User: The target is a DinB family protein. What kind of site does it offer this 66-residue minibinder?

Target sequence: MNRPGAVGALLDIYEQAITDLQNVIQTIPDNVLTDIIDEKTTNEDCKSIQAILSHVVSAGYSYAISIHNGKGHVMERPNRIFHVTIAEYLNDLTNVFLFTENVFREIKDDELEQYDDSLKIKTGWGQLYDIEQLTEHAIVHILRHKRQIEKIKSGKLN

Starting binder: MRRYRETHFLYILAELIEQNEDVDDETEQRIVIKIRRMVEAARREGRTFTHRELRELAIQVLNEVR

Modelled complex:
């Protein structure tokens, strides 16, 4: 679907990235989710497909809530949830996109770029970004972890 | 307008970041921003980038950040 404007273009790409990740994971058996991929890693977000997917969903809400709160709202990030079924992750990915789409309903094309630091959005890392920068990273983040899971699938499910 | 329809650009970035080892989320954000800024600066000078040229630019930025 082609949404109008620059906001529409970003949402279309975001939706495609979500769909692509869903297509990758829909064939993964539920019992593979918790398999530990690298016992030596200290990065809890990469220990298992379950950890990766919970991280992706949590991050997706974080980008959207940062943008939402940048418009003057006050919303807390939901707690991270670790599911034991792929169907639940498919649902979470749909819901984070729908939540993001709803956040963007109040955002105009000319609000995407912001050069005035006092009007930018402060992230949990303490850095200042505009809506475009946050959204493009949200998309890249989904796609990078999709590739990570593809690599895991190739090594485990062949 | 056209930068928002460059779907391949973000896919290329994700591929290259994934291939270049444990880049944390904060560093990933900086890479995406830096490459977007460089592409837009070149575009203002009347240049466009092929897939190959975008890949080469992304590799250059990844090497500089590391």
């Amino acid at each position: 679907m082609n949404r109008p404007g620059a906001v529409g273009a970003l949402l279309d790409i975001y939706e495609q990235a979500i769909t692509d990740l869903q297509n990758v994971i829909q064939t993964i058996p539920d019992n593979v989710l918790t398999d530990i991929i690298d016992e030596k890693t200290t990065n809890e977000d990469c220990k298992s497909i379950q950890a990766i997917l919970s991280h992706v969903v949590s991050a997706g809400y974080s980008y959207a809530i940062s943008i939402h709160n940048g418009k003057g709202h006050v919303m807390e990030r939901p707690n991270r949830i670790f599911h034991v079924t792929i169907a639940e992750y498919l649902n979470d990915l749909t819901n984070v996109f729908l939540f993001t789409e709803n956040v963007f309903r109040e955002i105009k094309d000319d609000e995407l770029e912001q050069y005035d630091d006092s009007l930018k959005i402060k992230t949990g890392w303490g850095q200042l970004y505009d809506i475009e920068q946050l959204t493009e990273h949200a998309i890249v983040h989904i796609l990078r972890h999709k590739r990570q899971i593809e690599k895991i699938k190739s090594g485990k499910l062949n | 307008m056209r930068r928002y329809r460059e779907t391949h650009f973000l896919y290329i970035l994700a591929e290259l970041i994934e291939q270049n080892e444990d880049v944390d989320d904060e560093t990933e954000q900086r890479i995406v921003i830096k490459i977007r800024r460089m592409v837009e600066a070149a575009r203002r000078e009347g240049r466009t980038f092929t897939h190959r040229e975008l890949r080469e630019l992304a590799i250059q930025v990844l090497n500089e950040v590391r």

Model: The site is mostly helical. Target Ile139, Val140 and Leu143 form a hydrophobic patch between acidic Glu132 and Glu136 and basic Arg144 and Arg147, with histidines and aromatics nearby. The binder covers it with two helices and its N-terminal loop. All structures and binding changes here are computed predictions, not observations. Each mutant is compared with the template, the best binder so far.

User: What does p.Leu10Val + p.Tyr11Val do?

Model: In the binder's first helix, Leu10 rests on target Glu136, Ile139 and Val140, while Tyr11 meets target Leu143 and hydrogen-bonds to Asp20. The mutant is expected to reduce affinity greatly. No reliable binding geometry emerges, perhaps because valines are too short to cover the patch.

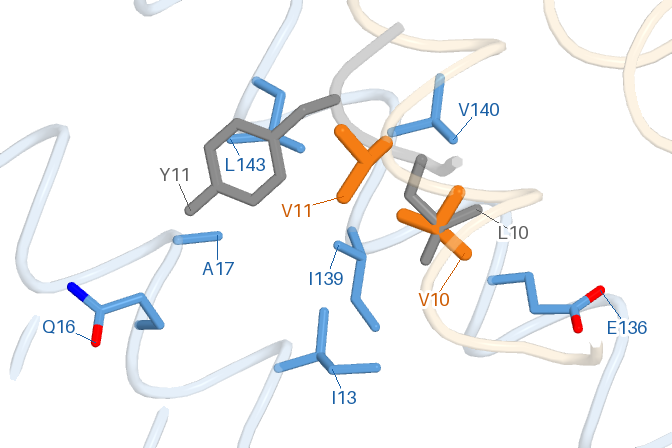
Binder p.Leu10Val + p.Tyr11Val near target Ile139, Val140 and Leu143, with old side chains gray, new ones orange and target residues blue. Throughout, dashed lines are the polar contacts of just the one model drawn; the text follows the consensus of the predictions, so the two can differ.

User: And p.Glu18His + p.Gln29His?

Model: Glu18 forms salt bridges with target Arg147 and Lys151; Gln29, in the second helix, lies against target Trp125, Tyr129 and His137. The modelled interaction gets much weaker. His29 keeps those neighbours, but His18 loses the salt bridges, a likely cost.

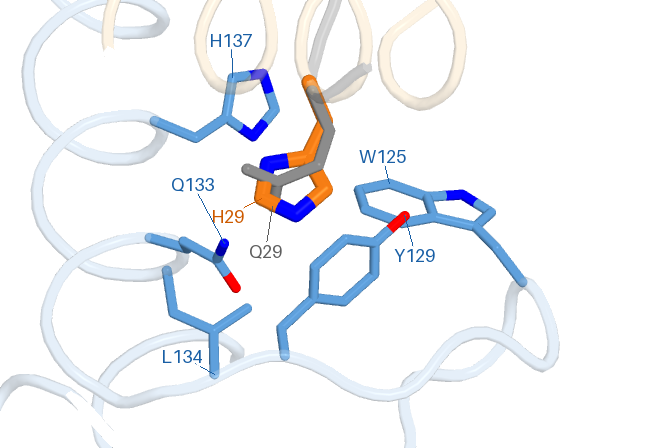
Binder p.Gln29His beside target Trp125, Tyr129 and His137.

User: What about p.Tyr4Phe + p.Glu15Leu?

Model: Loop residue Tyr4 touches target Ala6 and Leu10 and hydrogen-bonds to Glu132; Glu15 leans on target Arg147. This pair is predicted to diminish binding sharply. The binder's placement becomes uncertain, and losing either polar group could contribute.

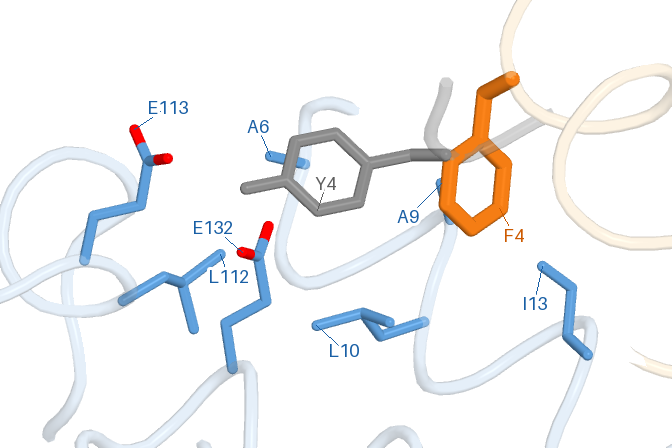
Binder p.Tyr4Phe, overlaid on the earlier pose, near target Ala6, Leu10 and Glu132.

User: How does p.Leu10Ile + p.Ile17Phe + p.Ile33Tyr fare?

Model: Binder Leu10 covers the hydrophobic patch, Ile17 meets target Arg144, and Ile33 meets target Tyr129 and Gln133. The mutant is expected to enhance affinity and becomes the template. The binder shifts: Ile10 adds target Ile13, Phe17 adds target Val140, and Tyr33 spans target Gln127 to Tyr129. Tyr4 now hydrogen-bonds to target Glu136. Fuller packing probably helps, though no single mutation can be credited.

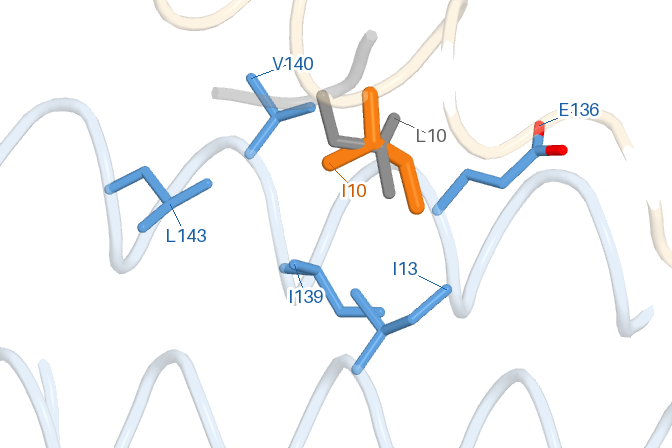
Binder p.Leu10Ile among target Ile13, Ile139 and Val140.

User: And p.Tyr4Phe + p.Arg30Pro + p.Glu40Trp?

Model: Tyr4 bonds to target Glu136, Arg30 grazes target Gln127, and Glu40 pairs with target Lys120. Predicted binding falls steeply. No dependable complex results; proline may disrupt the second helix, on top of the lost polar groups.

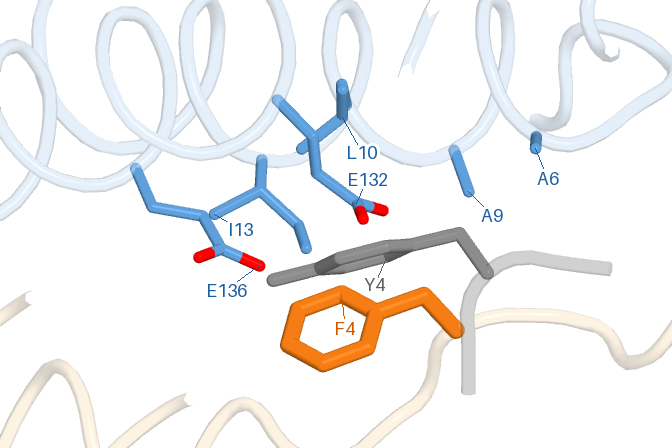
Binder p.Tyr4Phe near target Ile13, Glu132 and Glu136.

User: What happens with p.Asp25Gln + p.Glu28His?

Model: Both second-helix acids form salt bridges with target Arg144. Asp25 also hydrogen-bonds to target His55, His141 and His145, and Glu28 to target His137. The modelled interaction gets far weaker. Gln25 only brushes target His55 and His28 merely rests on target Arg144, suggesting this region prefers carboxylates.

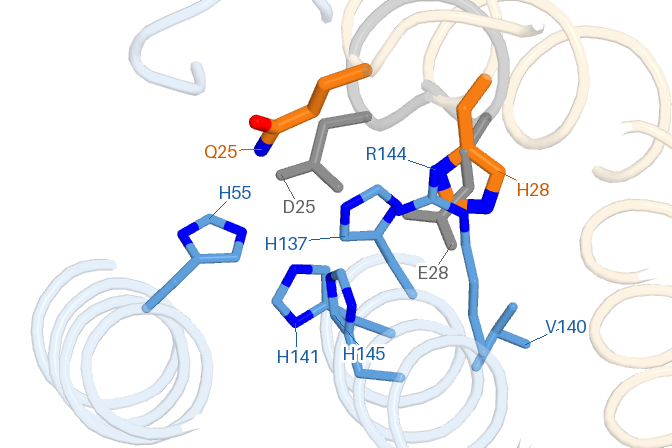
Binder p.Asp25Gln + p.Glu28His facing target His55, His137 and Arg144.

User: And p.Asp24Ser + p.Glu28Trp?

Model: Loop residue Asp24 skims target Arg144, the charge partner of binder Glu28. The mutations are expected to reduce affinity markedly. Ser24 stays peripheral, while Trp28 lies across target His137, Val140, His141 and Arg144. Bulk apparently cannot replace the salt bridge, and binder Tyr4 also loses packing.

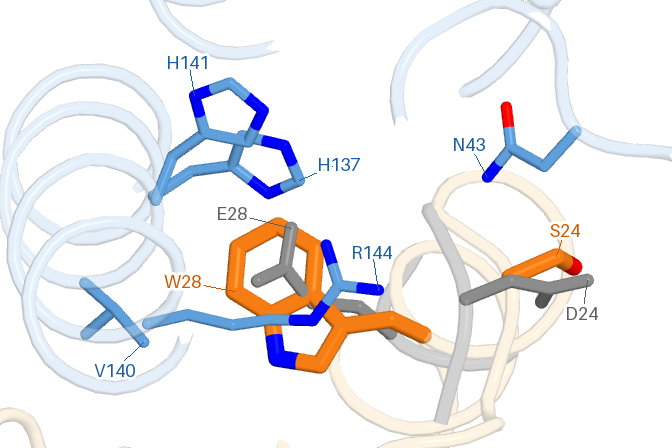
Binder p.Asp24Ser + p.Glu28Trp near target Asn43, His137 and Arg144.

User: What about p.Asp25Asn + p.Glu40Met?

Model: Asp25 engages the target's histidines and Arg144; Glu40 engages target Tyr115, Lys120 and Gln133. This mutant is predicted to diminish binding greatly. Asn25 hydrogen-bonds to target Asp45 and His55, and Met40 touches target Glu113 and Tyr115. Both positions lose their salt bridges, which probably matters.

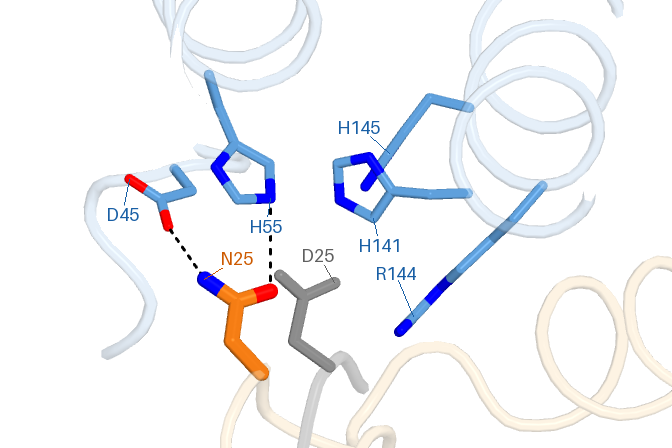
Binder p.Asp25Asn beside target Asp45, His55 and Arg144.

User: And p.Arg3Ile + p.Glu28Ser?

Model: Binder Arg3 grazes target Gly5 and Ala6; Glu28 holds target His137 and Arg144. The modelled interaction gets weaker. The binder moves, Ile3 has no lasting partner, and Ser28 keeps only the hydrogen bond to target His137, again suggesting that the charge is missed.

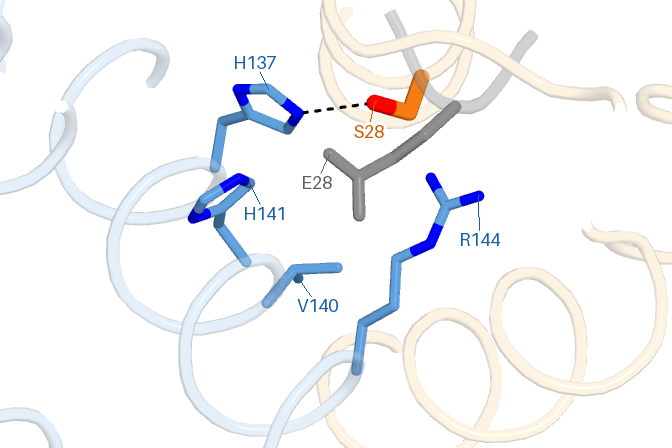
Binder p.Glu28Ser near target His137 and Arg144.

User: How does p.Tyr4Trp + p.Glu18Lys + p.Glu40Met fare?

Model: Tyr4 nestles against target Leu10, Ile13 and Glu136, while Glu18 and Glu40 pair with target Arg147 and Lys120, respectively. A large drop in affinity is expected. Trp4 loses steady contact, perhaps being too bulky, and both salt bridges vanish, with Lys18 putting positive charge beside target Arg147.

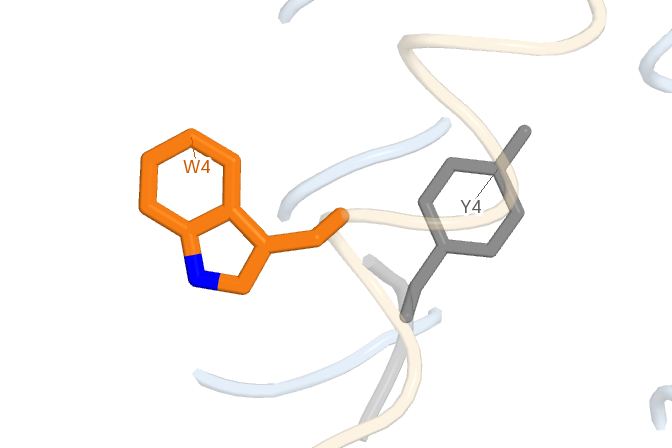
Binder p.Tyr4Trp, with the old binder overlaid on the new pose and no target residue close enough to draw.

User: And p.Val23Trp + p.Arg43Tyr?

Model: The backbone of loop residue Val23 hydrogen-bonds to target Arg144; Arg43, in the second helix, pairs with target Glu113 and Glu132. The modelled interaction gets much weaker. Trp23 hardly reaches target Arg144 and Tyr43 has no stable partner, so either loss could be responsible.

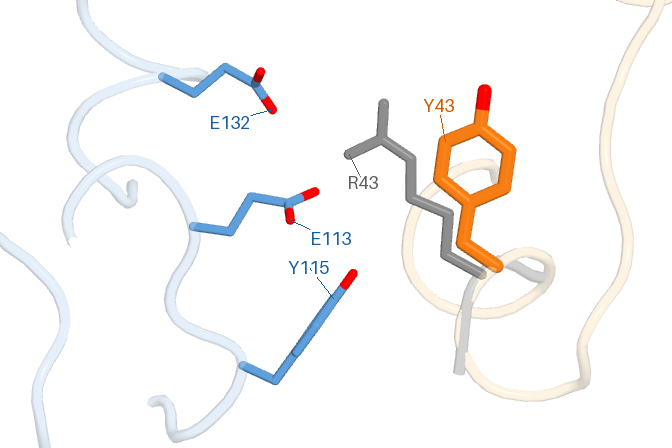
Binder p.Arg43Tyr near target Glu113, Tyr115 and Glu132.

User: What about p.Gln29Arg + p.Arg36Lys?

Model: Gln29 lies against target Trp125 and His137, its backbone bonded to Gln127; Arg36 pairs with target Glu132 and Glu136. The mutant is predicted to boost binding and becomes the template. Arg29 keeps the same partners, while Lys36 retains the salt bridge to target Glu136 but not Glu132. These contacts do not explain the gain.

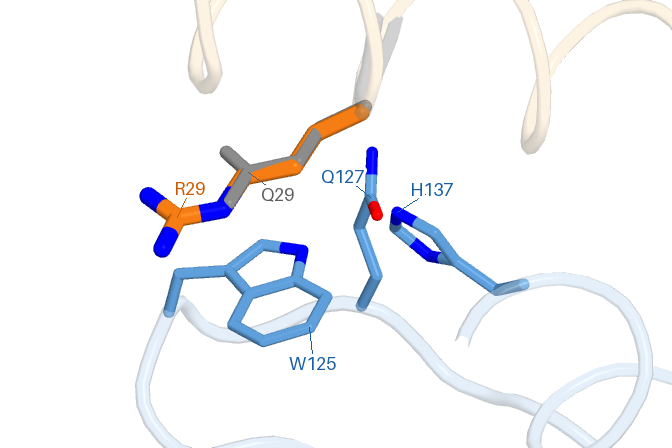
Binder p.Gln29Arg beside target Trp125, Gln127 and His137.

User: And p.Glu6Ile + p.Glu18Ala?

Model: Loop residue Glu6 skims target Glu136; Glu18 pairs with target Arg147 and bonds through its backbone to Lys151. These mutations are expected to reduce affinity. Ile6 gains packing against target Leu10 and Glu132, but Ala18 loses those polar links, the likelier cause.

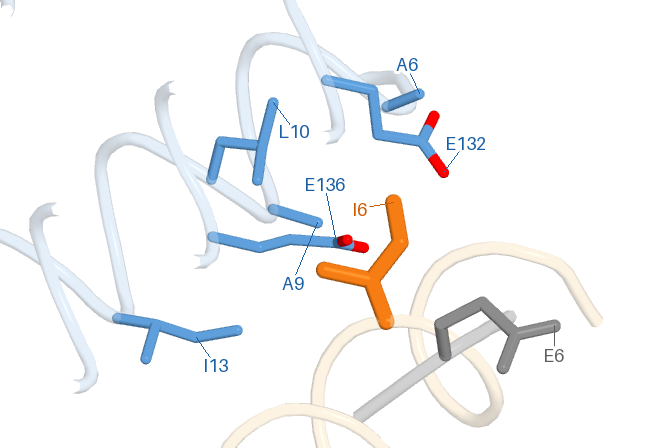
Binder p.Glu6Ile near target Leu10 and Glu132.

User: What does p.Glu6Ile + p.Asp24Asn do?

Model: Glu6 lightly touches target Glu136, as Asp24 does target Asn43 and Arg144. Predicted binding is about unchanged, so the template stays. Ile6 again meets target Leu10 and Glu132, and Asn24 remains marginal. This points to p.Glu18Ala as the previous mutant's liability.

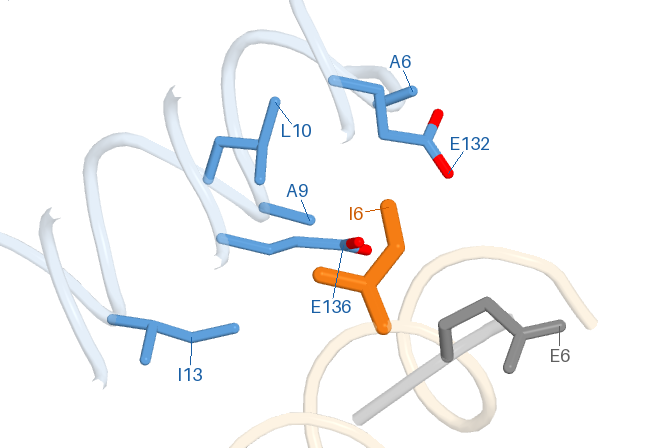
Binder p.Glu6Ile beside target Leu10, Glu132 and Glu136.

User: And p.Glu18Asp + p.Val32Leu?

Model: Glu18 pairs with target Arg147, and Val32, in the second helix, rests on target His137. The modelled interaction gets weaker. Yet Asp18 forms salt bridges with target Arg147 and Lys151, and Leu32 adds target Val140, so the contacts leave the decline unexplained.

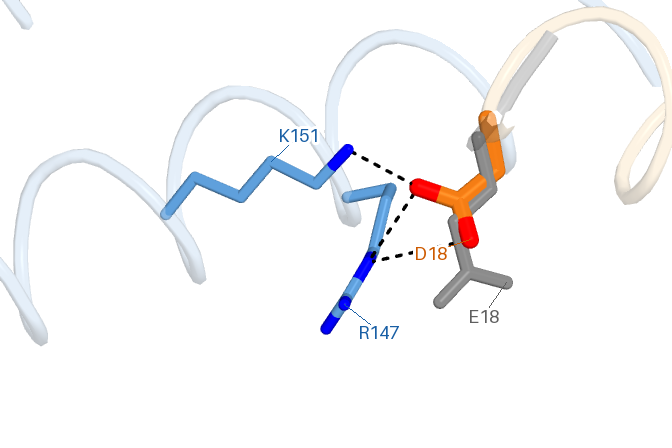
Binder p.Glu18Asp facing target Arg147 and Lys151.

User: What about p.Asp24Asn + p.Thr48Asn?

Model: Asp24 brushes target Asn43 and Arg144, while loop residue Thr48 has no regular target contact. Affinity is expected to stay similar, and the template is kept. Asn24 grazes target Arg144 and Asn48 stays unengaged, so both positions seem peripheral.

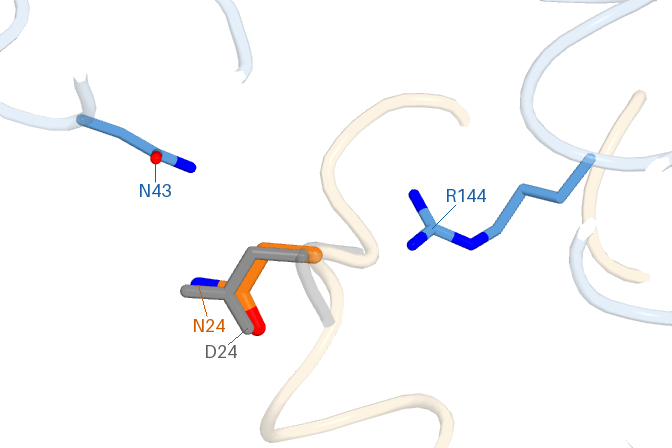
Binder p.Asp24Asn near target Asn43 and Arg144.

User: And p.Arg2Ser + p.Val23Ile + p.Arg30Lys?

Model: Arg2 skims target Gly5, Ala6 and Asp109, Val23's backbone bonds to target Arg144, and Arg30 grazes target Gln127. The mutant is predicted to diminish binding. Ser2 loses its faint contacts while Ile23 and Lys30 keep theirs, leaving no clear cause.

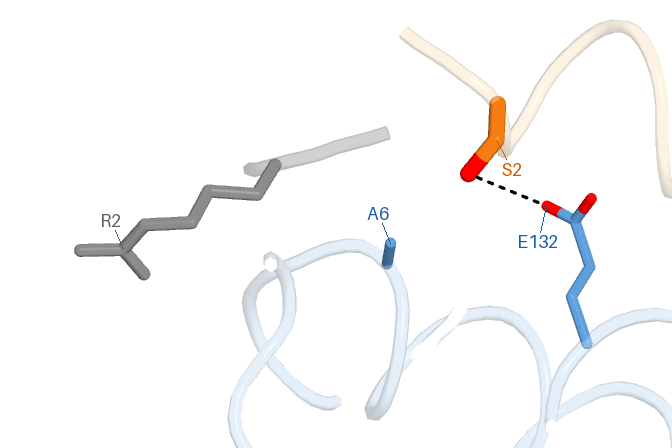
Binder p.Arg2Ser near target Ala6 and Glu132, with the old binder overlaid on the new pose.

User: Which design comes out best overall?

Model: The best predicted binder carries p.Leu10Ile + p.Ile17Phe + p.Gln29Arg + p.Ile33Tyr + p.Arg36Lys, and its interface is modelled with confidence.

Final sequence: MRRYRETHFIYILAELFEQNEDVDDETERRIVYKIKRMVEAARREGRTFTHRELRELAIQVLNEVR

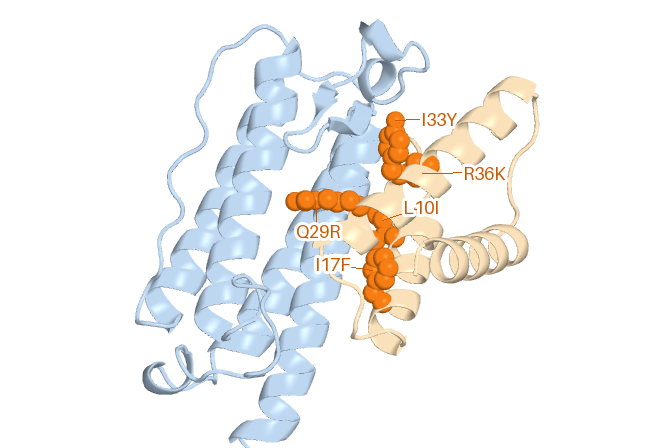
The whole final complex, with the target pale blue, the binder pale orange and side chains that differ from the start as orange spheres.

User: What does this target want from a binder?

Model: The predictions favor a packed hydrophobic centre ringed by complementary charges. Binder Ile10, Tyr11 and Phe17 cover the patch around target Val140 and Leu143, Tyr33 lies along the target's Gln127 to Tyr129 strand, and Tyr4 combines ring packing with a hydrogen bond to target Glu136.

Acids are favored at binder positions 25 and 28, facing target Arg144 and the histidines, and glutamates at 18 and 40, facing target Arg147 and Lys120. Binder Lys36 and Arg43 complement the target's glutamates, while Arg29 lies against target Trp125 and His137. Binder positions 6, 24 and 48 appear more tolerant.

The predictions argue against neutralizing or reversing the paired charges, shrinking side chains over the hydrophobic patch, replacing Tyr4, or putting proline in the second helix. Because the mutations come in groups, each single-position preference remains an inference.